Antibody mutations against the ribosomal protein bL21, explained one at a time

The target is large ribosomal subunit protein bL21 from Planctomycetota, with this sequence: MYAIVRLGNHQFRAEKGETFAVDSLPNTKPGGTLEVTDVLFTANGADVKVGTPTVKGAKVVLEIIRDQKGKKVRFTKFDRTDNYRRKLGHRQTQTLVRVKDIVV
The binder is an antibody Fv, numbered sequentially along each chain, and its starting sequence is: VH: EVQLQQPGPVLVKPGASVRMSCKASGYTFTDHNMNWVKQSHGKSLEWIGIIKPNMSLAKYNQKFKGKATLTVDTSSSTAYMELNSLTSEDSAVYYCTRNDELGGKIQFGAYWGQGTSVTVSS VL: DVVLTQTPLSLPVNIGDQASISCKSTKSLLDSDGNNYLDWYLQKPGQSPQLLIYLASNRFSGVPDRFSGSGSGTDFTLKISRVEAEDLGVYYCFQSVDEPTFGSGTKLEIK

This is the structural model for those sequences.
Amino acid sequence: MYAIVRLGNHQFRAEKGETFAVDSLPNTKPGGTLEVTDVLFTANGADVKVGTPTVKGAKVVLEIIRDQKGKKVRFTKFDRTDNYRRKLGHRQTQTLVRVKDIVV
Amino acid sequence: EVQLQQPGPVLVKPGASVRMSCKASGYTFTDHNMNWVKQSHGKSLEWIGIIKPNMSLAKYNQKFKGKATLTVDTSSSTAYMELNSLTSEDSAVYYCTRNDELGGKIQFGAYWGQGTSVTVSS
Amino acid sequence: DVVLTQTPLSLPVNIGDQASISCKSTKSLLDSDGNNYLDWYLQKPGQSPQLLIYLASNRFSGVPDRFSGSGSGTDFTLKISRVEAEDLGVYYCFQSVDEPTFGSGTKLEIK
């Protein structure tokens, strides 16, 4: 079973056990949970639900692994033409999470 | 200039659900986290949860998991809280409150709505 | 759960008096970033709470300088150097080092 969720300007495929980083909320502690309600799509084998724009009543439950003082870079990238990293040397605060459950 | 507008009193029946709004104005709604707080008559305040509006990402007080659901509608700059399976213990004033930040330091609950009084009929 | 104990529960004063309110925590509120995650709110009669002090000692914008916060770790104090009529109401401390909790409140009232 998986879901497509919207987090900011990005869509993520959420499947139980997968890990990723999100922008932090205050007071996130390991073992706590976060919830995402911007669920665009769910698939459980042949049972598919498509949001209009979200799947009503659906949520993804995330388990907090740890806070991270993130990388000084923003994203994956940049290519060399977008290279103002040094000026933006502030670390982005992130929380590493694991998909714990997908509720439909 | 910052305003959080909450609806007036509501009367609801036991077992029902209620969804209340918090309409934000005077700032960019997606830039600041929104909390919800419960105040039962004659008692202290209880933090319910917080939502990051730009990600619809929420964290709940363990006491309110399964009771409260926090959502946002960014197109209308409105935060919502739904309470389900209402009992008389849910009768309270419910506030929305926005965090701020100055110099990298959090200002928790910097701005408050006027509160919505919920009465669960006995 | 972090419990915040406020003393006194009721504080009768005359206008112009100094007032002092204690908040004690069952757990240290000092985080690894060097900040004490302890805030103070005032709730005037019939109003919503309003932020006075954030992170133990910082006055929020527009809060008069007669309000001061101090303390670290588990013991914190809010002081009002000269009480005015507009200062009456219930004062709450609040912690956010763990799952957020409020103190039980201290009512500041006229003798």
Every structure described here is computed, and every verdict on binding comes from a predicted interface score, not a laboratory measurement.

For binding to the target, is the heavy-chain Lys52His + Met55Asp variant an upgrade or a downgrade?

A downgrade, and a large one by prediction. Both residues sit in CDR-H2. In the parent sequence, Lys52 lies against the target's Asp23 and Leu25 and its side chain hydrogen-bonds to the backbone of Ser24, while Met55 covers Leu7 and Asp23. With both replaced, the model finds no reliable placement for either residue. A likely factor is charge: the new Asp55 would bring a negative group towards the target's own Asp23. The two effects cannot be separated, and the parent sequence stays as it was.

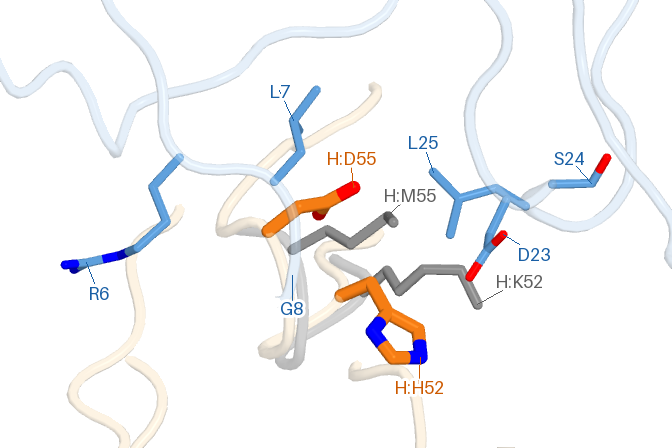
Heavy-chain Lys52His + Met55Asp laid onto the earlier pose, with old side chains gray, new ones orange, and target residues Arg6, Leu7, Gly8, Asp23, Ser24 and Leu25 blue. Here and below, any dashes link polar atoms that lie close in one sampled model; the text counts only contacts that most of the models share.

Should I prioritize heavy-chain Phe108Trp when choosing which binders to make?

Yes, prioritize it; binding is predicted to rise. Residue 108 is in CDR-H3. As phenylalanine it only grazes the target's Asn27; as tryptophan it rests firmly against Pro26. The backbone of light-chain Asp98 also gains a hydrogen bond to Asn27. The probable reason is that tryptophan's larger aromatic surface covers more of the proline. Phe108Trp is carried forward into the parent sequence.

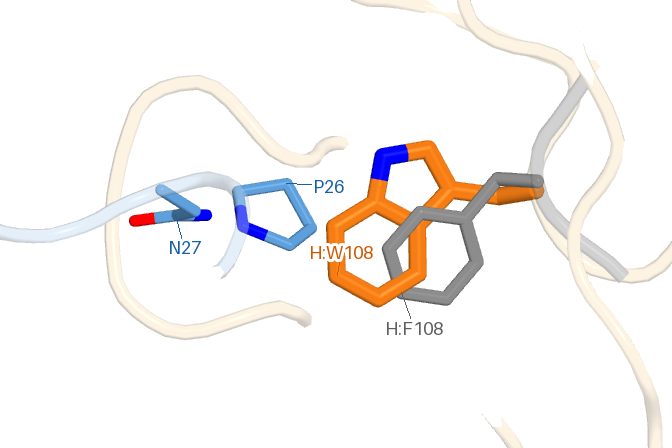
Heavy-chain Phe108Trp beside target residues Pro26 and Asn27.

Could heavy-chain Met55Asn give the binder a tighter hold on the target?

No, a much looser hold is predicted. This mutation tests the CDR-H2 methionine alone. Met55 lies over the target's Leu7 and Asp23, and once asparagine takes its place the modelled contact can no longer be placed with confidence. Asparagine is shorter and polar, so it probably makes a poor partner for the greasy side chain of Leu7. Methionine stays in the parent sequence.

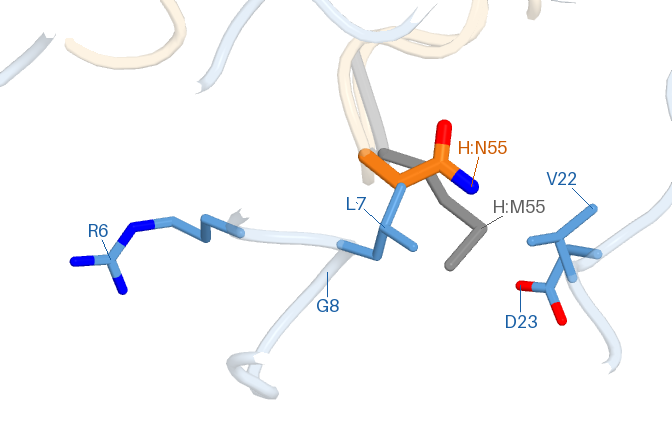
Heavy-chain Met55Asn laid onto the earlier pose, near target residues Arg6, Leu7, Gly8, Val22 and Asp23.

How does heavy-chain Ile50Pro + Ser56Gln + Ile106Val look for binding?

Poor; binding is predicted to deteriorate badly. In the parent sequence, Ile50 in CDR-H2 presses on the target's Leu25 and Pro26, Ile106 in CDR-H3 also covers Pro26, and Ser56 in CDR-H2 lightly brushes the stretch from Glu35 to Asp38. None of the three replacements has a trustworthy position in the model. Proline restricts the backbone, which may disturb CDR-H2, but the trial does not show which mutation does the damage. All three are dropped.

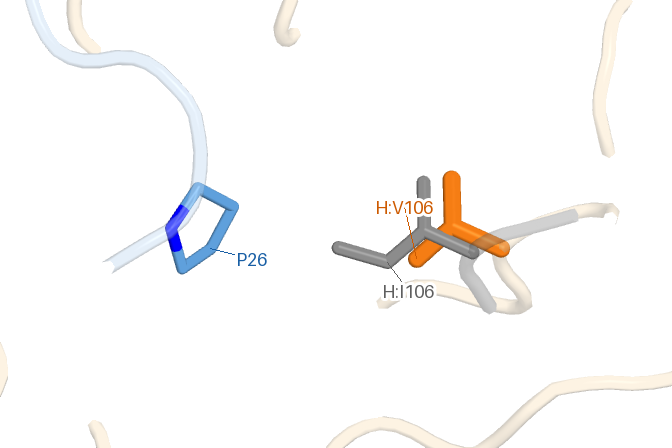
Heavy-chain Ile106Val, one of the three mutations, laid onto the earlier pose near target residue Pro26.

Summarise the binding consequence of the heavy-chain Asn54Phe variant for the target.

Reduced binding, by a large predicted margin. Asn54 is a CDR-H2 residue whose backbone hydrogen-bonds with the backbone of the target's Gly8. With phenylalanine there, the model gives no dependable view of that contact. The side chain is far bulkier than asparagine's, so crowding at this close backbone approach is a reasonable guess. Asn54 remains in the parent sequence.

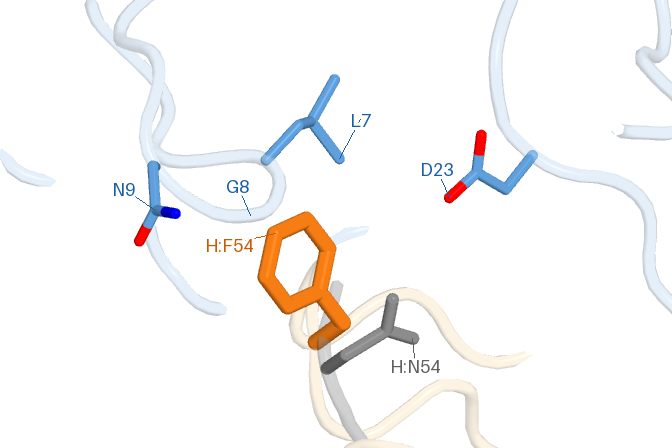
Heavy-chain Asn54Phe laid onto the earlier pose, near target residues Leu7, Gly8, Asn9 and Asp23.

For binding to the target, is the light-chain Val97Asn + Pro100Phe variant an upgrade or a downgrade?

A downgrade, again large in the prediction. Both positions are in CDR-L3. The backbone of Val97 hydrogen-bonds to the target's Lys29, and Pro100 makes only slight contact with Asn27. After the change, neither new residue has a well-defined place against the target. Phenylalanine is much larger than proline and may crowd this loop, but the pair leaves the blame undivided. The parent sequence keeps Val97 and Pro100.

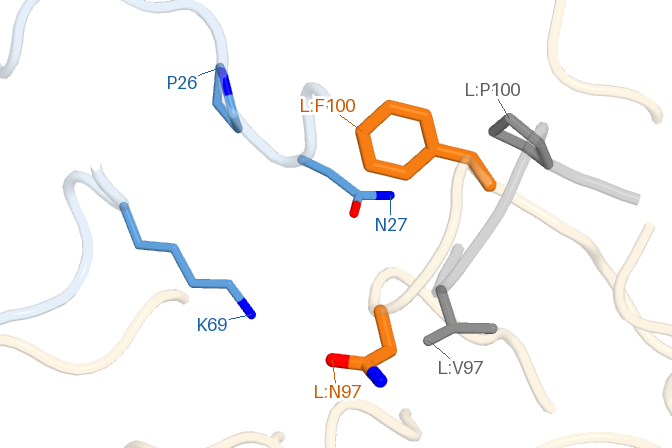
Light-chain Val97Asn + Pro100Phe near target residues Pro26, Asn27 and Lys69.

Should I prioritize heavy-chain Asn54Asp when choosing which binders to make?

No, deprioritize it; binding is predicted to fall steeply. The backbone hydrogen bond between this CDR-H2 residue and the target's Gly8 survives. What changes is charge: Asp54 now sits close to the target's Asp23, and two negative groups repel, which probably explains much of the loss. Elsewhere, light-chain Asp98 gains a salt bridge with Lys29, but heavy-chain Ile106 and Trp108 both lose Pro26, and light-chain Val97 loses its bond to Lys29. Asn54 stays.

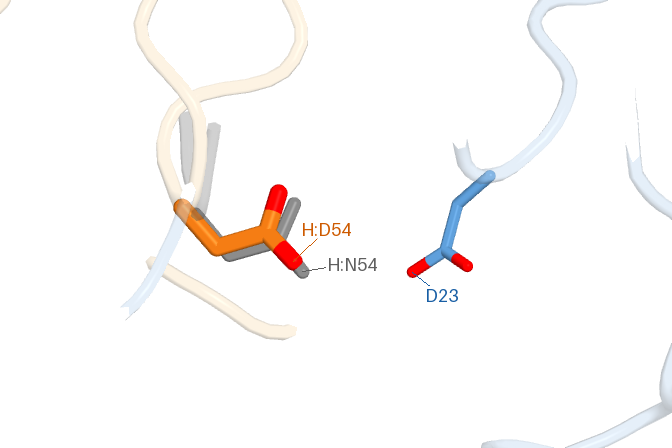
Heavy-chain Asn54Asp near target residue Asp23.

Could heavy-chain Ile51Pro + Ser56Asp give the binder a tighter hold on the target?

No, a far looser hold is expected. Both CDR-H2 residues are minor contacts in the parent sequence: Ile51 just reaches Leu25, and Ser56 skims Glu35, Val36, Thr37 and Asp38. Neither replacement can be positioned with confidence. Ser56Asp places a negative charge near the target's acidic Glu35 and Asp38, a plausible source of repulsion, while the share owed to the proline is unknown. Neither mutation is kept.

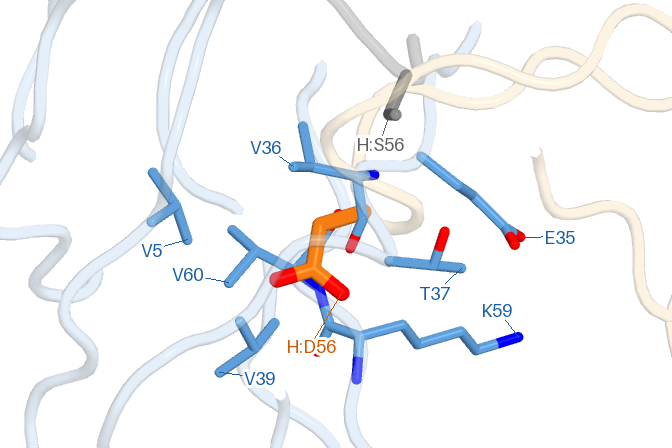
Heavy-chain Ser56Asp, one of the two mutations, laid onto the earlier pose near target residues Val5, Glu35, Val36, Thr37, Val39, Lys59 and Val60.

How does heavy-chain Leu57Asn + Ala58Phe look for binding?

Poor; binding is predicted to deteriorate sharply. Leu57, in CDR-H2, fills a greasy patch formed by the target's Val22, Leu25 and Leu34. Its neighbour Ala58 pairs backbone to backbone with Glu35. The model cannot settle either new residue. Asparagine is polar where the surroundings are hydrophobic, and phenylalanine is bulky where alanine is small, so both may contribute. The parent sequence retains Leu57 and Ala58.

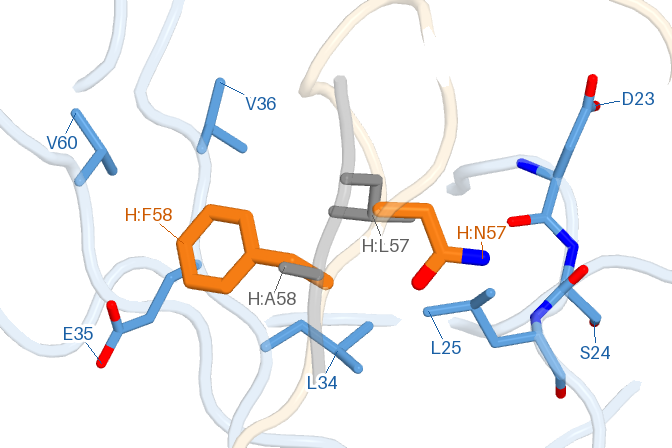
Heavy-chain Leu57Asn + Ala58Phe laid onto the earlier pose, near target residues Asp23, Ser24, Leu25, Leu34, Glu35, Val36 and Val60.

Summarise the binding consequence of the light-chain Pro100Phe variant for the target.

Reduced binding, with a large predicted drop. Here the CDR-L3 mutation is tried alone. Phe100 does gain contact, lying against Pro26 and Asn27 where proline merely grazes Asn27, and the backbone of light-chain Glu99 picks up a hydrogen bond to Asn27. Yet heavy-chain Ile106 and Trp108 lose their packing on Pro26, and light-chain Val97 loses Lys29. The bulky ring probably displaces better partners. Pro100 stays.

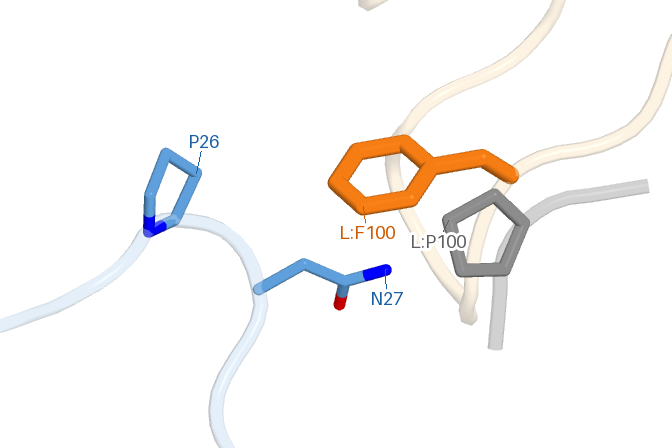
Light-chain Pro100Phe near target residues Pro26 and Asn27.

For binding to the target, is the heavy-chain Leu57Pro + Lys59Ser with light-chain Val97Ile variant an upgrade or a downgrade?

A downgrade, and a large one in the model. In the parent sequence, Leu57 covers Val22, Leu25 and Leu34; Lys59, also in CDR-H2, lies along Leu34 while its side chain hydrogen-bonds to the backbone of Pro26 and Asn27; and the backbone of light-chain Val97 bonds to Lys29. All three contacts become uncertain. Serine is too short to replace lysine's long reach, which may matter, but the trial cannot apportion the loss. Nothing is carried forward.

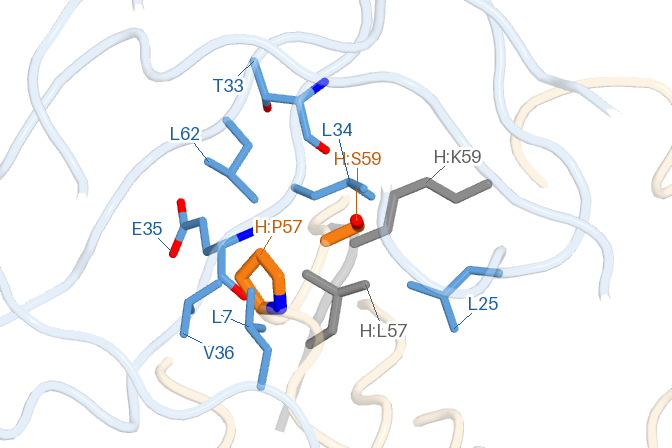
Heavy-chain Leu57Pro + Lys59Ser, two of the three mutations, laid onto the earlier pose near target residues Leu7, Leu25, Thr33, Leu34, Glu35, Val36 and Leu62.

Should I prioritize heavy-chain Ala58Ser when choosing which binders to make?

No, deprioritize it; binding is predicted to fall, though less severely than with many other changes. The CDR-H2 backbone pairing with Glu35 persists, and the serine side chain even adds a hydrogen bond to Glu35's backbone. Against that, heavy-chain Ile106 and Trp108 come away from Pro26, and the light-chain Val97 backbone bond moves from Lys29 to Asn27. The local gain seems not to repay those losses, although the contacts do not show why they occur. Ala58 stays.

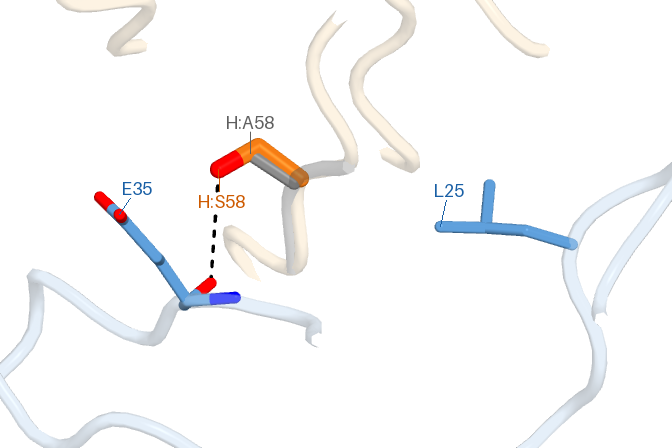
Heavy-chain Ala58Ser near target residues Leu25 and Glu35.

Could heavy-chain Asn54Ser + Lys105Leu with light-chain Tyr37Lys give the binder a tighter hold on the target?

Yes, a tighter hold is predicted. Ser54 keeps the CDR-H2 backbone hydrogen bond with Gly8, and serine is small and uncharged, so it should avoid both the bulk of phenylalanine and the charge of aspartate. Residue 105 in CDR-H3 and light-chain residue 37 in CDR-L1 have no steady target contact before or after. The listed contacts therefore do not explain the gain, and no single mutation can claim it. All three join the parent sequence.

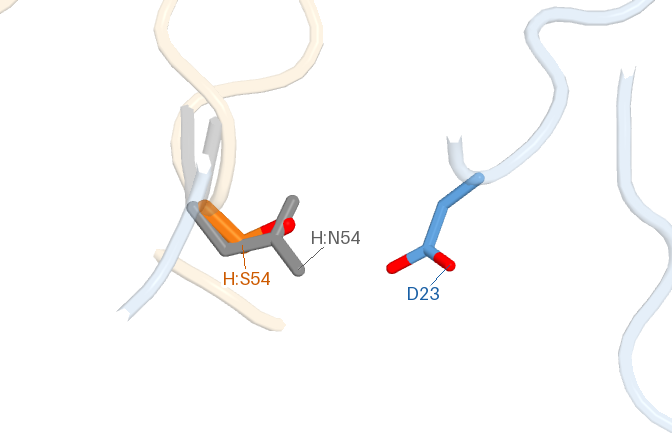
Heavy-chain Asn54Ser, one of the three mutations, near target residue Asp23.

How does heavy-chain Ile50Leu with light-chain Ser96Tyr + Asp98Asn look for binding?

Poor; binding is predicted to deteriorate. Oddly, the changed residues keep their own contacts: Leu50 still covers Leu25 and Pro26, and the backbones of Tyr96 and Asn98 still bond to Asn27. The losses lie elsewhere in the heavy chain, where Lys52 gives up its hydrogen bond to Ser24's backbone and Ile106 its packing on Pro26. Which mutation causes this is unclear. The parent sequence is unchanged.

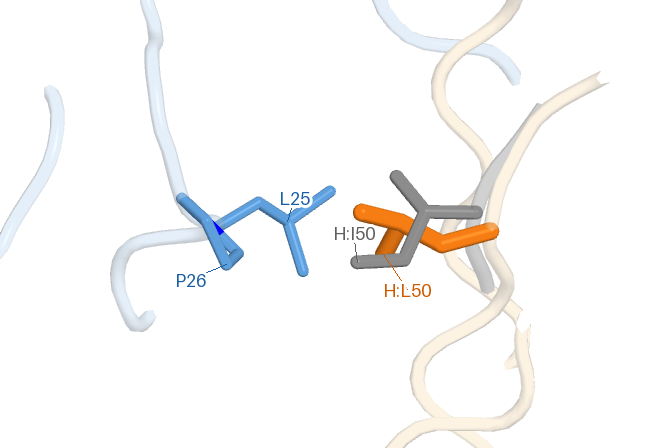
Heavy-chain Ile50Leu, one of the three mutations, near target residues Leu25 and Pro26.

Summarise the binding consequence of the heavy-chain Lys52Ser + Gly104Thr variant for the target.

Reduced binding is predicted. Lys52 loses its packing on Asp23 and Leu25 and its side-chain bond to Ser24's backbone; Ser52 only brushes Leu25. In CDR-H3, the backbone bond from residue 104 to the target's His90 also disappears. Serine lacks lysine's length and positive charge, which suits a site beside Asp23, so that loss probably counts, but Gly104Thr may share the blame. Both mutations are set aside.

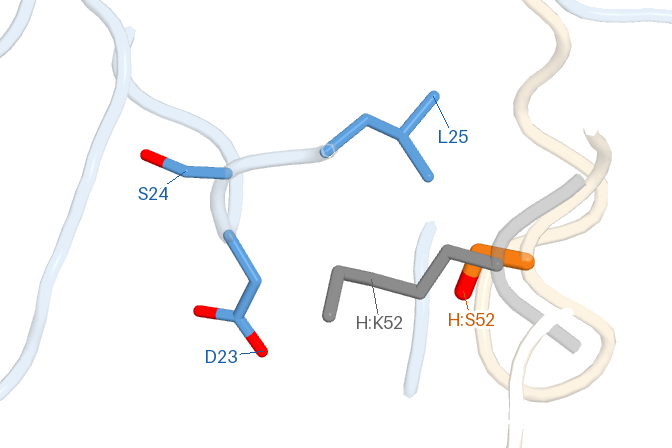
Heavy-chain Lys52Ser, one of the two mutations, near target residues Asp23, Ser24 and Leu25.

For binding to the target, is the heavy-chain Asn33Thr variant an upgrade or a downgrade?

Neither; the prediction is a sideways move. Residue 33, in CDR-H1, lightly touches Leu25 and Pro26 as asparagine and does the same as threonine. Both side chains are modest in size, polar and uncharged, so a small effect at such a marginal contact is unsurprising. Asn33 stays in the parent sequence.

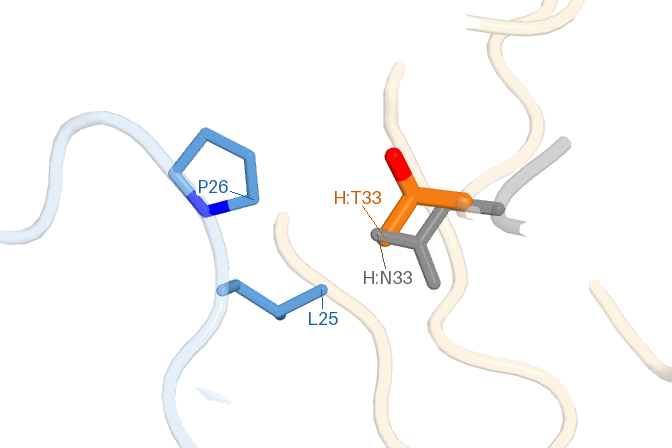
Heavy-chain Asn33Thr near target residues Leu25 and Pro26.

Should I prioritize light-chain Ser96His + Pro100Ile when choosing which binders to make?

Yes, prioritize it; binding is predicted to rise. In CDR-L3, the backbone of residue 96 keeps its hydrogen bond to Asn27, while Ile100 now packs on Asn27, which proline only grazes. Heavy-chain Lys59 also gains a bond to Asn27 itself, though it gives up the one to Pro26's backbone. Isoleucine probably adds contact without the bulk of phenylalanine, but the two mutations are not tested apart. Both are carried forward.

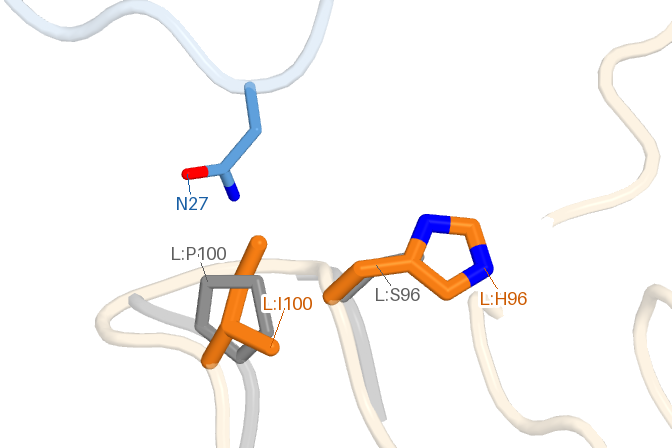
Light-chain Ser96His + Pro100Ile near target residue Asn27.

Which sequence is the overall best once the last trial is done? The one that combines heavy-chain Asn54Ser, Lys105Leu and Phe108Trp with light-chain Tyr37Lys, Ser96His and Pro100Ile. It is predicted to bind far better than the start, with a confidently modelled interface: VH: EVQLQQPGPVLVKPGASVRMSCKASGYTFTDHNMNWVKQSHGKSLEWIGIIKPSMSLAKYNQKFKGKATLTVDTSSSTAYMELNSLTSEDSAVYYCTRNDELGGLIQWGAYWGQGTSVTVSS VL: DVVLTQTPLSLPVNIGDQASISCKSTKSLLDSDGNNKLDWYLQKPGQSPQLLIYLASNRFSGVPDRFSGSGSGTDFTLKISRVEAEDLGVYYCFQHVDEITFGSGTKLEIK

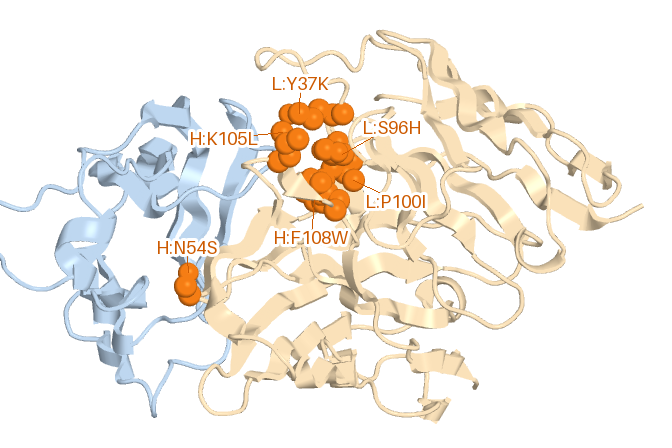
The whole final complex, with the target pale blue, the binder pale orange, and the side chains that differ from the start shown as orange spheres.

What, then, does this target want from a binder? The predictions favor a heavy-chain CDR-H2 that carries most of the interface. Position 55 wants a greasy side chain such as methionine over Leu7; asparagine alone is costly there. Position 57 appears to want leucine against Val22, Leu25 and Leu34, and positions 52 and 59 appear to want lysine, though their replacements are only tried in combinations. Position 54 wants something small and uncharged beside Gly8 and Asp23, not phenylalanine or aspartate. Position 58 does best as alanine, since even serine is predicted to weaken binding.

Around Pro26 and Asn27, the predictions favor tryptophan at heavy-chain position 108, with Ile50 and Ile106 kept as hydrophobic support. At light-chain position 100, isoleucine looks suitable and phenylalanine does not, with the caution that isoleucine arrives alongside Ser96His. What to avoid is added negative charge near Asp23, and probably near Glu35 and Asp38 too. Prolines within CDR-H2 are also a poor bet, though none is tested alone. Finally, a new contact is no guarantee: Ala58Ser and Pro100Phe each gain one locally, yet are predicted to bind less well as the packing on Pro26 is lost.